Interviewer: The target is bacterial peptide methionine sulfoxide reductase MsrA, which repairs oxidized methionine in proteins.

Its sequence is: MNHATFAGGCFWCTEAVFLQLKGVEAVVSGYIGGTIENPTYEQICTGRTGHAEAIQITFNEDMISFGTLLEVFFATHNPTTLNRQGADVGTQYRSEIFYHSENQKTLSDAYIRQLDEAKVYNSPIVTQLSPFTKFYPAEAYHQNYYQLNKEKSYCHYVITPKMNTLSESFSTLLK

The starting minibinder, 76 residues long, is: MSAKERKQKLEELRALVILHYDLIEKLEKGKVKEEELEDIVREDQKDYDLSEEKKEGIVKRVRVLAIERAEKLRAQ

The predicted pose of the binder on its target:
Amino acid sequence: MNHATFAGGCFWCTEAVFLQLKGVEAVVSGYIGGTIENPTYEQICTGRTGHAEAIQITFNEDMISFGTLLEVFFATHNPTTLNRQGADVGTQYRSEIFYHSENQKTLSDAYIRQLDEAKVYNSPIVTQLSPFTKFYPAEAYHQNYYQLNKEKSYCHYVITPKMNTLSESFSTLLK
Amino acid sequence: MSAKERKQKLEELRALVILHYDLIEKLEKGKVKEEELEDIVREDQKDYDLSEEKKEGIVKRVRVLAIERAEKLRAQ
Repeated sequence: MNHATFAGGCFWCTEAVFLQLKGVEAVVSGYIGGTIENPTYEQICTGRTGHAEAIQITFNEDMISFGTLLEVFFATHNPTTLNRQGADVGTQYRSEIFYHSENQKTLSDAYIRQLDEAKVYNSPIVTQLSPFTKFYPAEAYHQNYYQLNKEKSYCHYVITPKMNTLSESFSTLLK
Repeated sequence: MSAKERKQKLEELRALVILHYDLIEKLEKGKVKEEELEDIVREDQKDYDLSEEKKEGIVKRVRVLAIERAEKLRAQ
């Protein structure tokens, strides 16, 4: 088992995407990258803690590679909007990869550079690349949110389109 | 760029970057041998929307890059 930690906007979205992948054994929504310990969702929402909303993935590296997780990450969020993901504005919604090893750092850096050079996005990628620090799991209410709340407006209009992108581009990876 | 062009570009990057780095790690760990590299890359690309000529060019380039990197790591 290995770990990957990604911030790509509201963690309800990111969690929903990665829960669908073969070889992903666990996805935990939480907070990382800021200065306060044991933050609450209310504190995170102020935008003043430095923490990002993120997920920590536990994956079987014999079934799915970190590189594949990285492809899915960039395909399912906008990595070009500084401190924003769609309508969600704030430093807590930033794009960031918290690498767990030098291999994760090197591959992430190489993929970002090549995506930019190939002009895959209309603007430069602003995703931050930082060493993994301490991950704080979010409150239980936030875990598995999409599956339990699909009918809610945010899930229908924001998350479901990302799930469609996942199905179109990565169908062979889905559970 | 069109949706098709974007898809083709992402497929190229999958082989040249994603698979390439995975193969370097596996070579270092002894999980894959040099003689297996081209077949692994061909299998990964079999459903890509790329010409056979471009797929073969990618196969050969990924093999060269992975071997060169592995040699540099052993020299350090």

Where does the binder sit?

Designer: Its first helix lies against a mostly helical site on the target, including Gly67, Glu71 and the stretch from Thr106 to Ala118, with Val120 in an adjoining loop. All structures and outcomes here are computed, not measured.

Interviewer: The first step is R6W with Y21M. Binder Arg6 rests on target Val120 and hydrogen-bonds to its backbone, while Tyr21 lies against target Thr106, Leu107 and Ala110. Do these mutations make the association less stable?

Designer: Yes, it is predicted to be far less stable. No reliable bound arrangement emerges. Losing contacts toward both ends of the helix may be responsible.

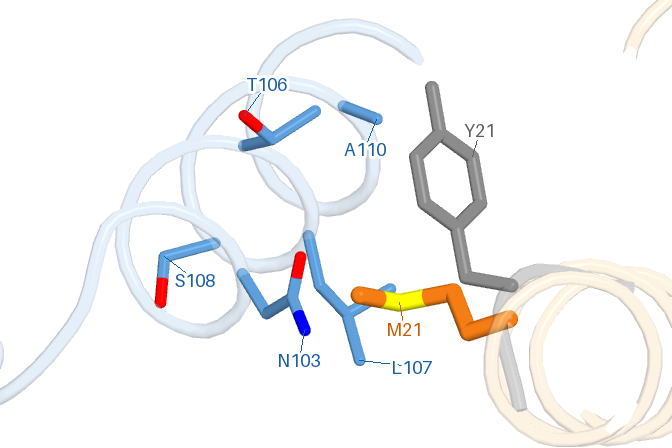
Y21M overlaid on the earlier pose, with the old side chain gray, the new one orange and target residues, including Thr106, Leu107 and Ala110, blue. Only one of the repeated predictions is pictured each time, with dashes for its possible hydrogen bonds; the text counts only contacts that most of the models share.

Interviewer: Back on the starting design, binder Lys9 touches target Ala118, and loop residue Val32 has no steady contact. Could K9A with V32I weaken the interaction?

Designer: Yes, it is expected to weaken it greatly. Ala9 only grazes target Val120, and Ile32 stays uninvolved. Alanine may be too short to replace lysine's packing.

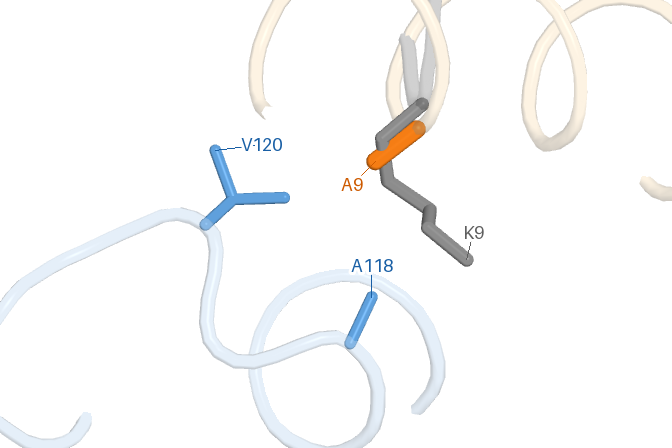
K9A with target Ala118 and Val120.

Interviewer: Binder Leu13 meets target Gln114 and Leu115, and Ile18 meets target Gly67, Glu71 and Tyr111. What do L13P and I18S do to affinity?

Designer: They sharply reduce predicted affinity, leaving the binder's placement uncertain. Proline can disrupt a helix and serine removes hydrophobic bulk, so either could contribute.

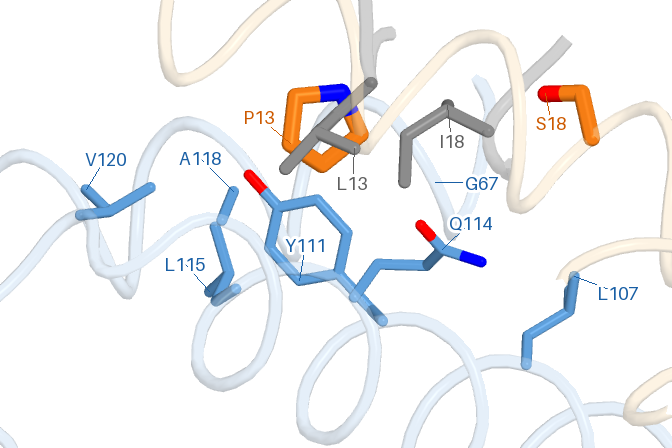
L13P and I18S with target Gly67, Tyr111, Gln114 and Leu115.

Interviewer: E11Q and D39E change residues in binder helices 1 and 2 that have no steady target contact. Is this variant a poorer binder?

Designer: No, it is predicted to be a better one, and becomes the best design so far, so both mutations carry forward. Neither new residue engages the target, and the contacts don't explain the gain.

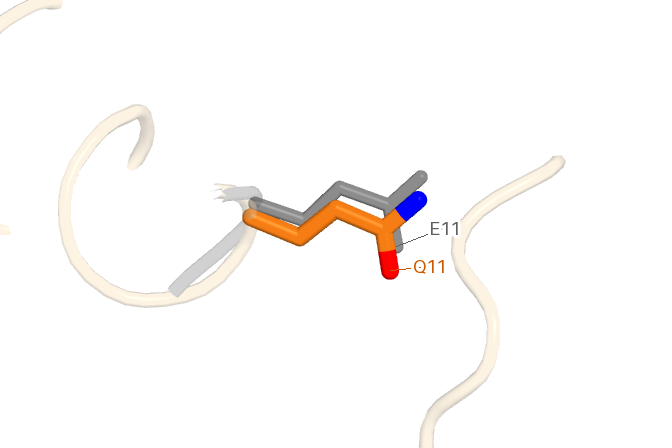
E11Q, with no target residue close enough to draw.

Interviewer: Now K9A, at the lysine touching target Ala118, comes with K33T, at a binder loop position without steady contact. Is the association less stable?

Designer: Yes, far less stable in the model than for the best design so far. The binder shifts, and neither new residue holds a contact. This again suggests that Lys9 helps seat the helix, though it isn't changed alone.

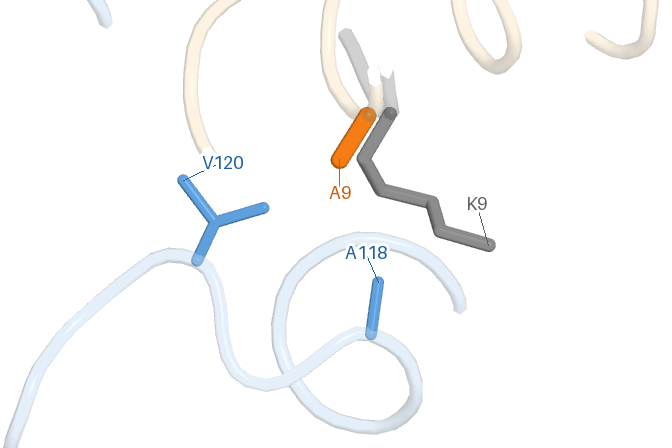
K9A with target Ala118 and Val120.

Interviewer: Binder Arg14 packs against target Glu71 in a salt bridge, and Lys31 forms another with target Asp62. Could R14F with K31G weaken the interaction?

Designer: Yes, severely, according to the prediction, which finds no dependable docking. The likely reason is that two target carboxylates lose their positive partners at once.

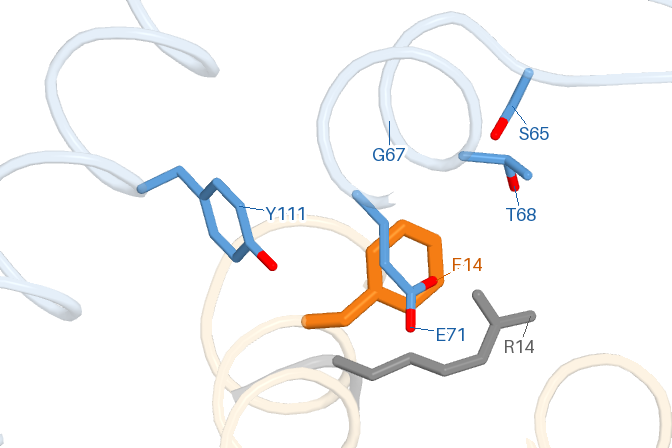
R14F with target Thr68, Glu71 and Tyr111.

Interviewer: Binder Leu10 sits on target Val120, and Tyr21 on target Thr106, Leu107 and Ala110. What do L10R and Y21F do to affinity?

Designer: They reduce computed affinity. Arg10 lies against target Ala75 instead, Phe21 trades target Ala110 for Asn103, and binder Arg14 gains a hydrogen bond to target Thr68. That bond apparently cannot make up for the altered hydrophobic packing.

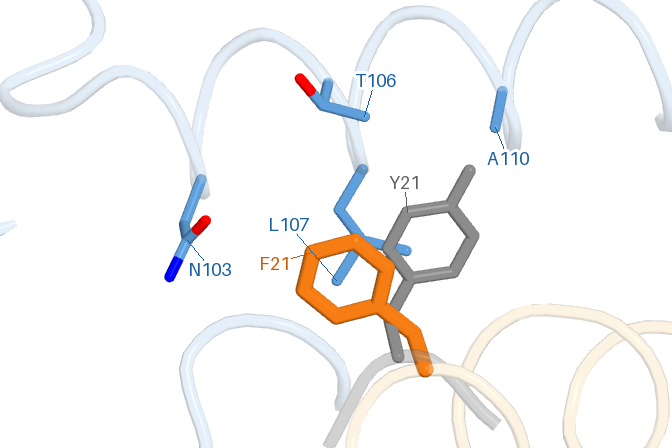
Y21F with target Asn103, Thr106, Leu107 and Ala110.

Interviewer: K9A and L10R together change the binder residues resting on target Ala118 and Val120. Is that a poorer binder than the best design so far?

Designer: Yes, it is predicted to be much poorer. Ala9 only brushes those two residues, although Arg10 keeps target Val120 and hydrogen-bonds to Tyr121. Binder Ile18 loses target Glu71, and Tyr21 loses target Ala110, suggesting a disturbance along the helix.

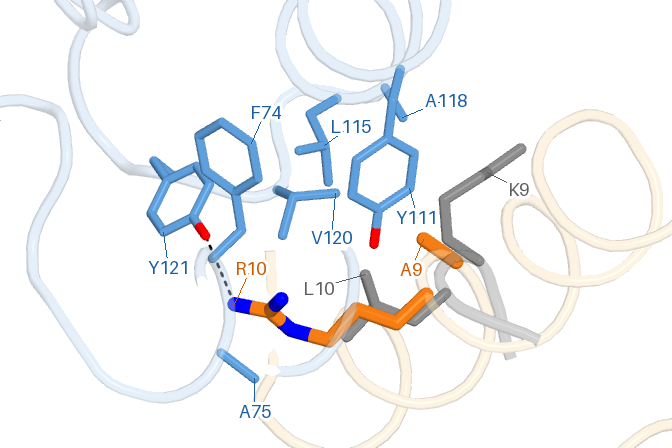
L10R and K9A with target Ala118, Val120 and Tyr121.

Interviewer: L13Y replaces the leucine against target Gln114 and Leu115, and Y21Q the ring over target Thr106, Leu107 and Ala110. Does the association become less stable?

Designer: Yes, its predicted stability falls steeply, with no convincing bound position. Tyrosine may fit poorly in leucine's place, and glutamine lacks a ring's broad packing face.

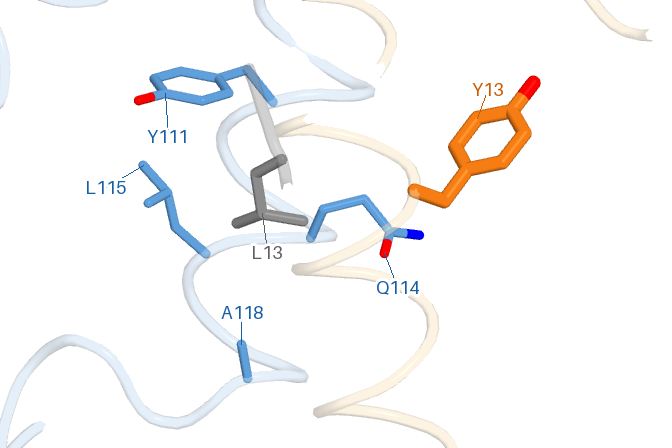
L13Y overlaid on the earlier pose, with target Tyr111, Gln114, Leu115 and Ala118.

Interviewer: Binder Met1 leans on target Lys119, and Glu25 just reaches target Asn103. Could M1Y with E25Y weaken the interaction?

Designer: Yes, a large weakening is expected. Tyr1 only skims target Ala118 and Lys119, as Tyr25 does target Glu61 and Asn103. Rigid rings may settle poorly at these edges, but the contacts hardly explain so large a loss.

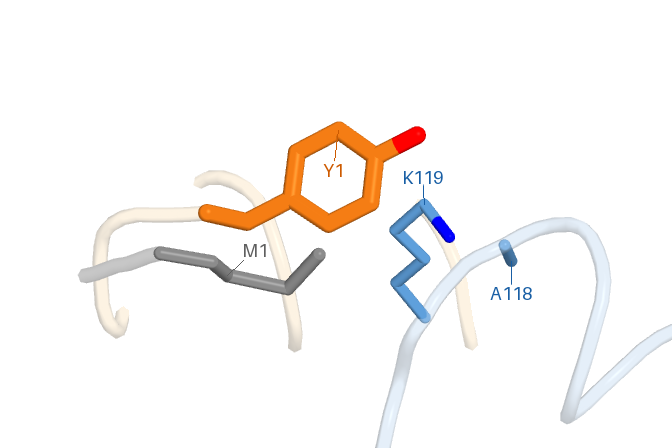
M1Y with target Ala118 and Lys119.

Interviewer: Binder Ile18 covers target Gly67, Glu71 and Tyr111, and Tyr21 the patch around target Leu107. What do I18T and Y21Q do to affinity?

Designer: They greatly reduce modelled affinity, and the binder cannot be placed reliably. Both side chains become smaller and more polar, which probably costs hydrophobic packing.

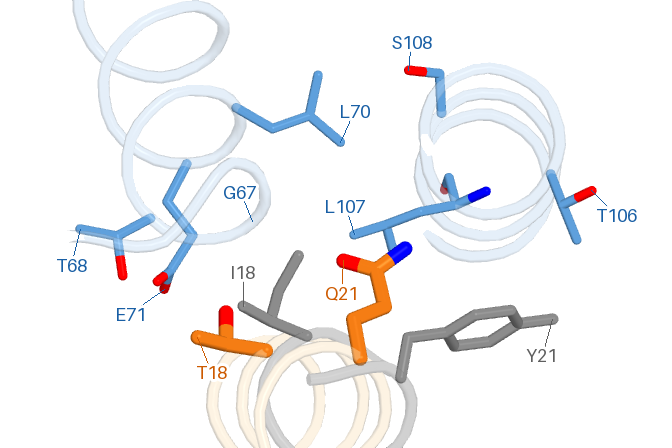
Y21Q and I18T overlaid on the earlier pose, with target Gly67, Glu71, Thr106 and Leu107.

Interviewer: Binder Asp22 grazes target Ser65, and Lys31 pairs with target Asp62. Is the variant with D22P and K31R a poorer binder?

Designer: Yes, far poorer by prediction. Arg31 keeps the salt bridge, but Pro22 has no lasting contact. Binder Arg6 loses its hydrogen bond to target Val120, and Tyr21 leaves target Ala110. Proline may distort the binding helix.

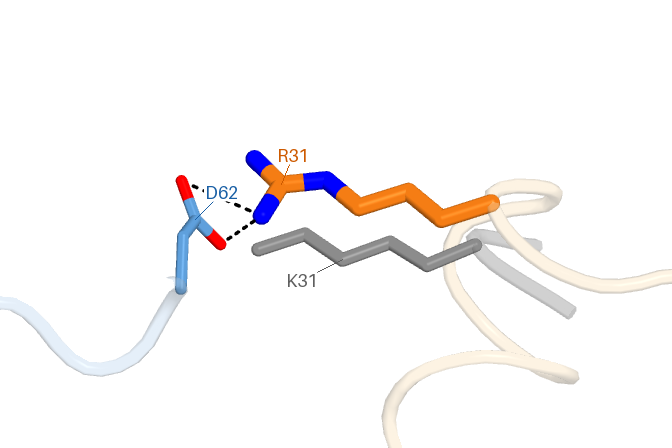
K31R with target Asp62.

Interviewer: M1W changes the methionine on target Lys119, and I18M the isoleucine on target Gly67, Glu71 and Tyr111. Do they destabilize the association?

Designer: Yes, it is computed to be much less stable, with no trustworthy pose. Methionine is still hydrophobic, so binder position 18 may need isoleucine's shape, though the bulky Trp1 could also be responsible.

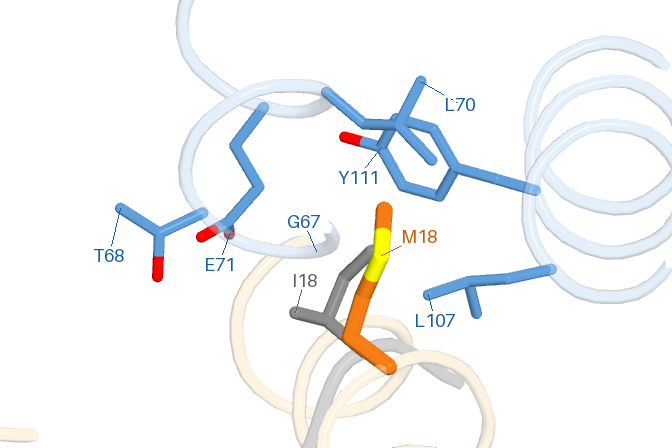
I18M with target Gly67, Glu71 and Tyr111.

Interviewer: R14K alters the salt-bridge partner of target Glu71, and Y21S the ring on target Thr106, Leu107 and Ala110. Could they weaken the interaction?

Designer: Yes, they are predicted to weaken it. Lys14 touches target Glu71 without the salt bridge, and Ser21 keeps only target Leu107. Positive charge alone seems not to secure that bridge, and serine covers less surface.

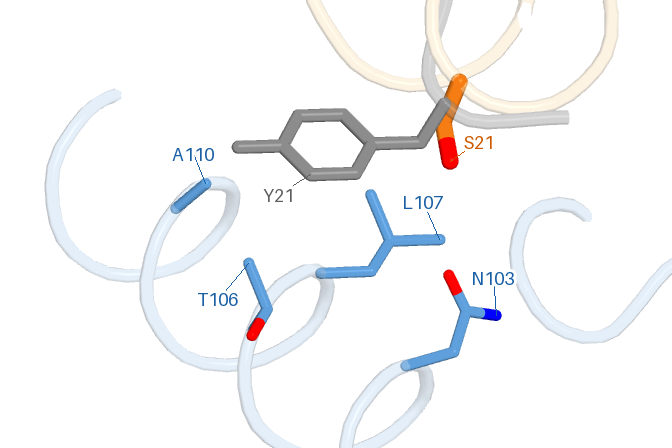
Y21S with target Asn103, Thr106, Leu107 and Ala110.

Interviewer: Binder Ile24 in helix 1 and Arg61 in helix 3 make no steady target contact. What do I24G and R61E do to affinity?

Designer: They raise predicted affinity, and both join the best design so far. Neither new residue engages the target, but binder Glu25 gains a hydrogen bond to target Asn103. A small adjustment of the helix might allow that, though neither mutation can be credited alone.

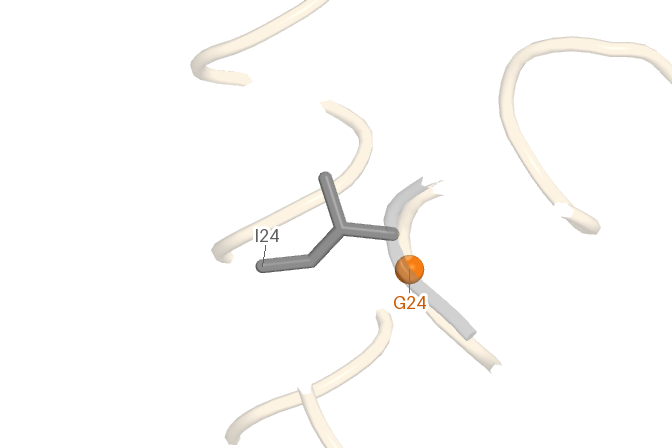
I24G, with no target residue close enough to draw.

Interviewer: A3E and H20P also change binder helix 1 residues that lack steady contact. Is this a poorer binder than the best design so far?

Designer: No, it is predicted to be about equivalent, and isn't carried forward. Both positions stay off the interface. Binder Arg14 and Asp22 gain hydrogen bonds to target Thr68 and Ser65 respectively, while Glu25 loses its bond to target Asn103, so the changes may cancel.

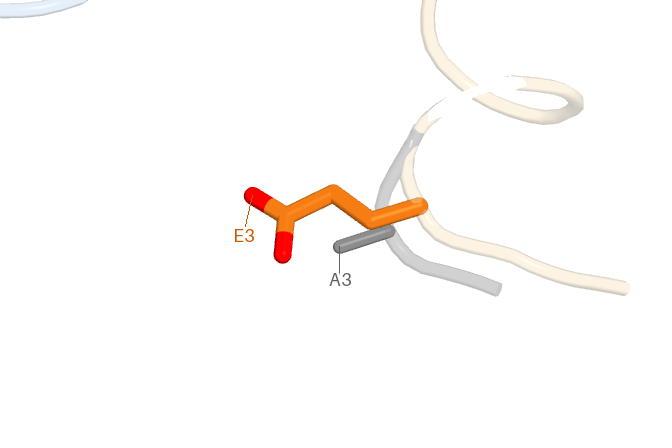
A3E, with no target residue close enough to draw.

Interviewer: Binder Val17 nestles among target Ala110, Tyr111 and Gln114, and Tyr21 covers target Thr106, Leu107 and Ala110. Do V17M and Y21S make the association less stable?

Designer: Yes, far less stable in the model. Met17 keeps valine's partners, but Ser21 scarcely reaches target Leu107, and binder Glu25 loses its bond to target Asn103. Losing the ring probably hurts, and methionine's length may add strain.

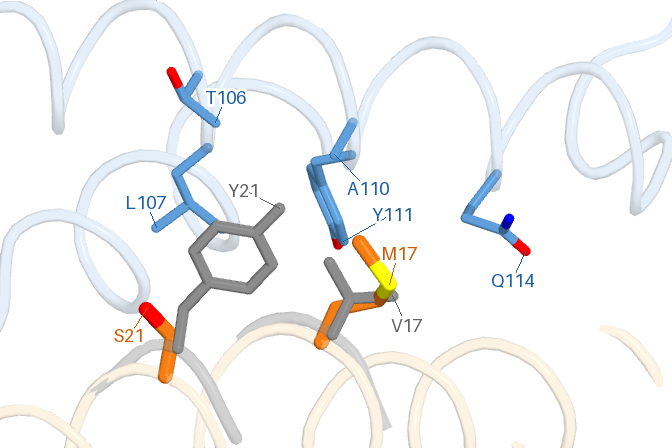
V17M and Y21S with target Leu107, Ala110, Tyr111 and Gln114.

Interviewer: Which design is best overall?

Designer: The one carrying E11Q, I24G, D39E and R61E, predicted to bind far better than the start, with a confidently modelled interface.

Its sequence is: MSAKERKQKLQELRALVILHYDLGEKLEKGKVKEEELEEIVREDQKDYDLSEEKKEGIVKEVRVLAIERAEKLRAQ

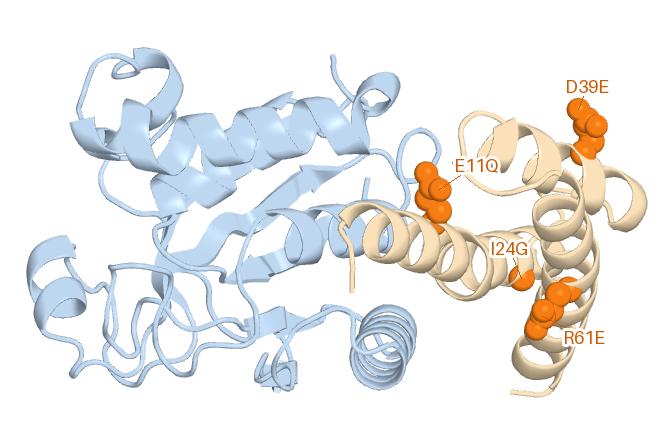
The final complex, with the target pale blue, the binder pale orange and side chains that differ from the start as orange spheres.

Interviewer: What does this target want from a binder?

Designer: The predictions favor a helix with a hydrophobic stripe. Binder Leu10 meets target Val120, Leu13 meets target Gln114 and Leu115, and the branched Val17 and Ile18 share target Tyr111. The binder's aromatic Tyr21 spans target Thr106, Leu107 and Ala110.

Around that stripe they favor long, charged side chains. Binder Arg6 bonds to the backbone of target Val120, Lys9 rests on target Ala118, and Arg14 and Lys31 pair with target Glu71 and Asp62. Binder Glu25 and Arg69 both hydrogen-bond to target Asn103.

Because the mutations come in pairs, individual preferences remain inferences. Still, the predictions argue against shortening binder Lys9, replacing Arg14, or putting small polar or charged residues in the stripe. Proline looks risky at the contacting positions 13 and 22, though tolerated at 20. They favor keeping the contact face intact and varying positions off it, where both gains arise.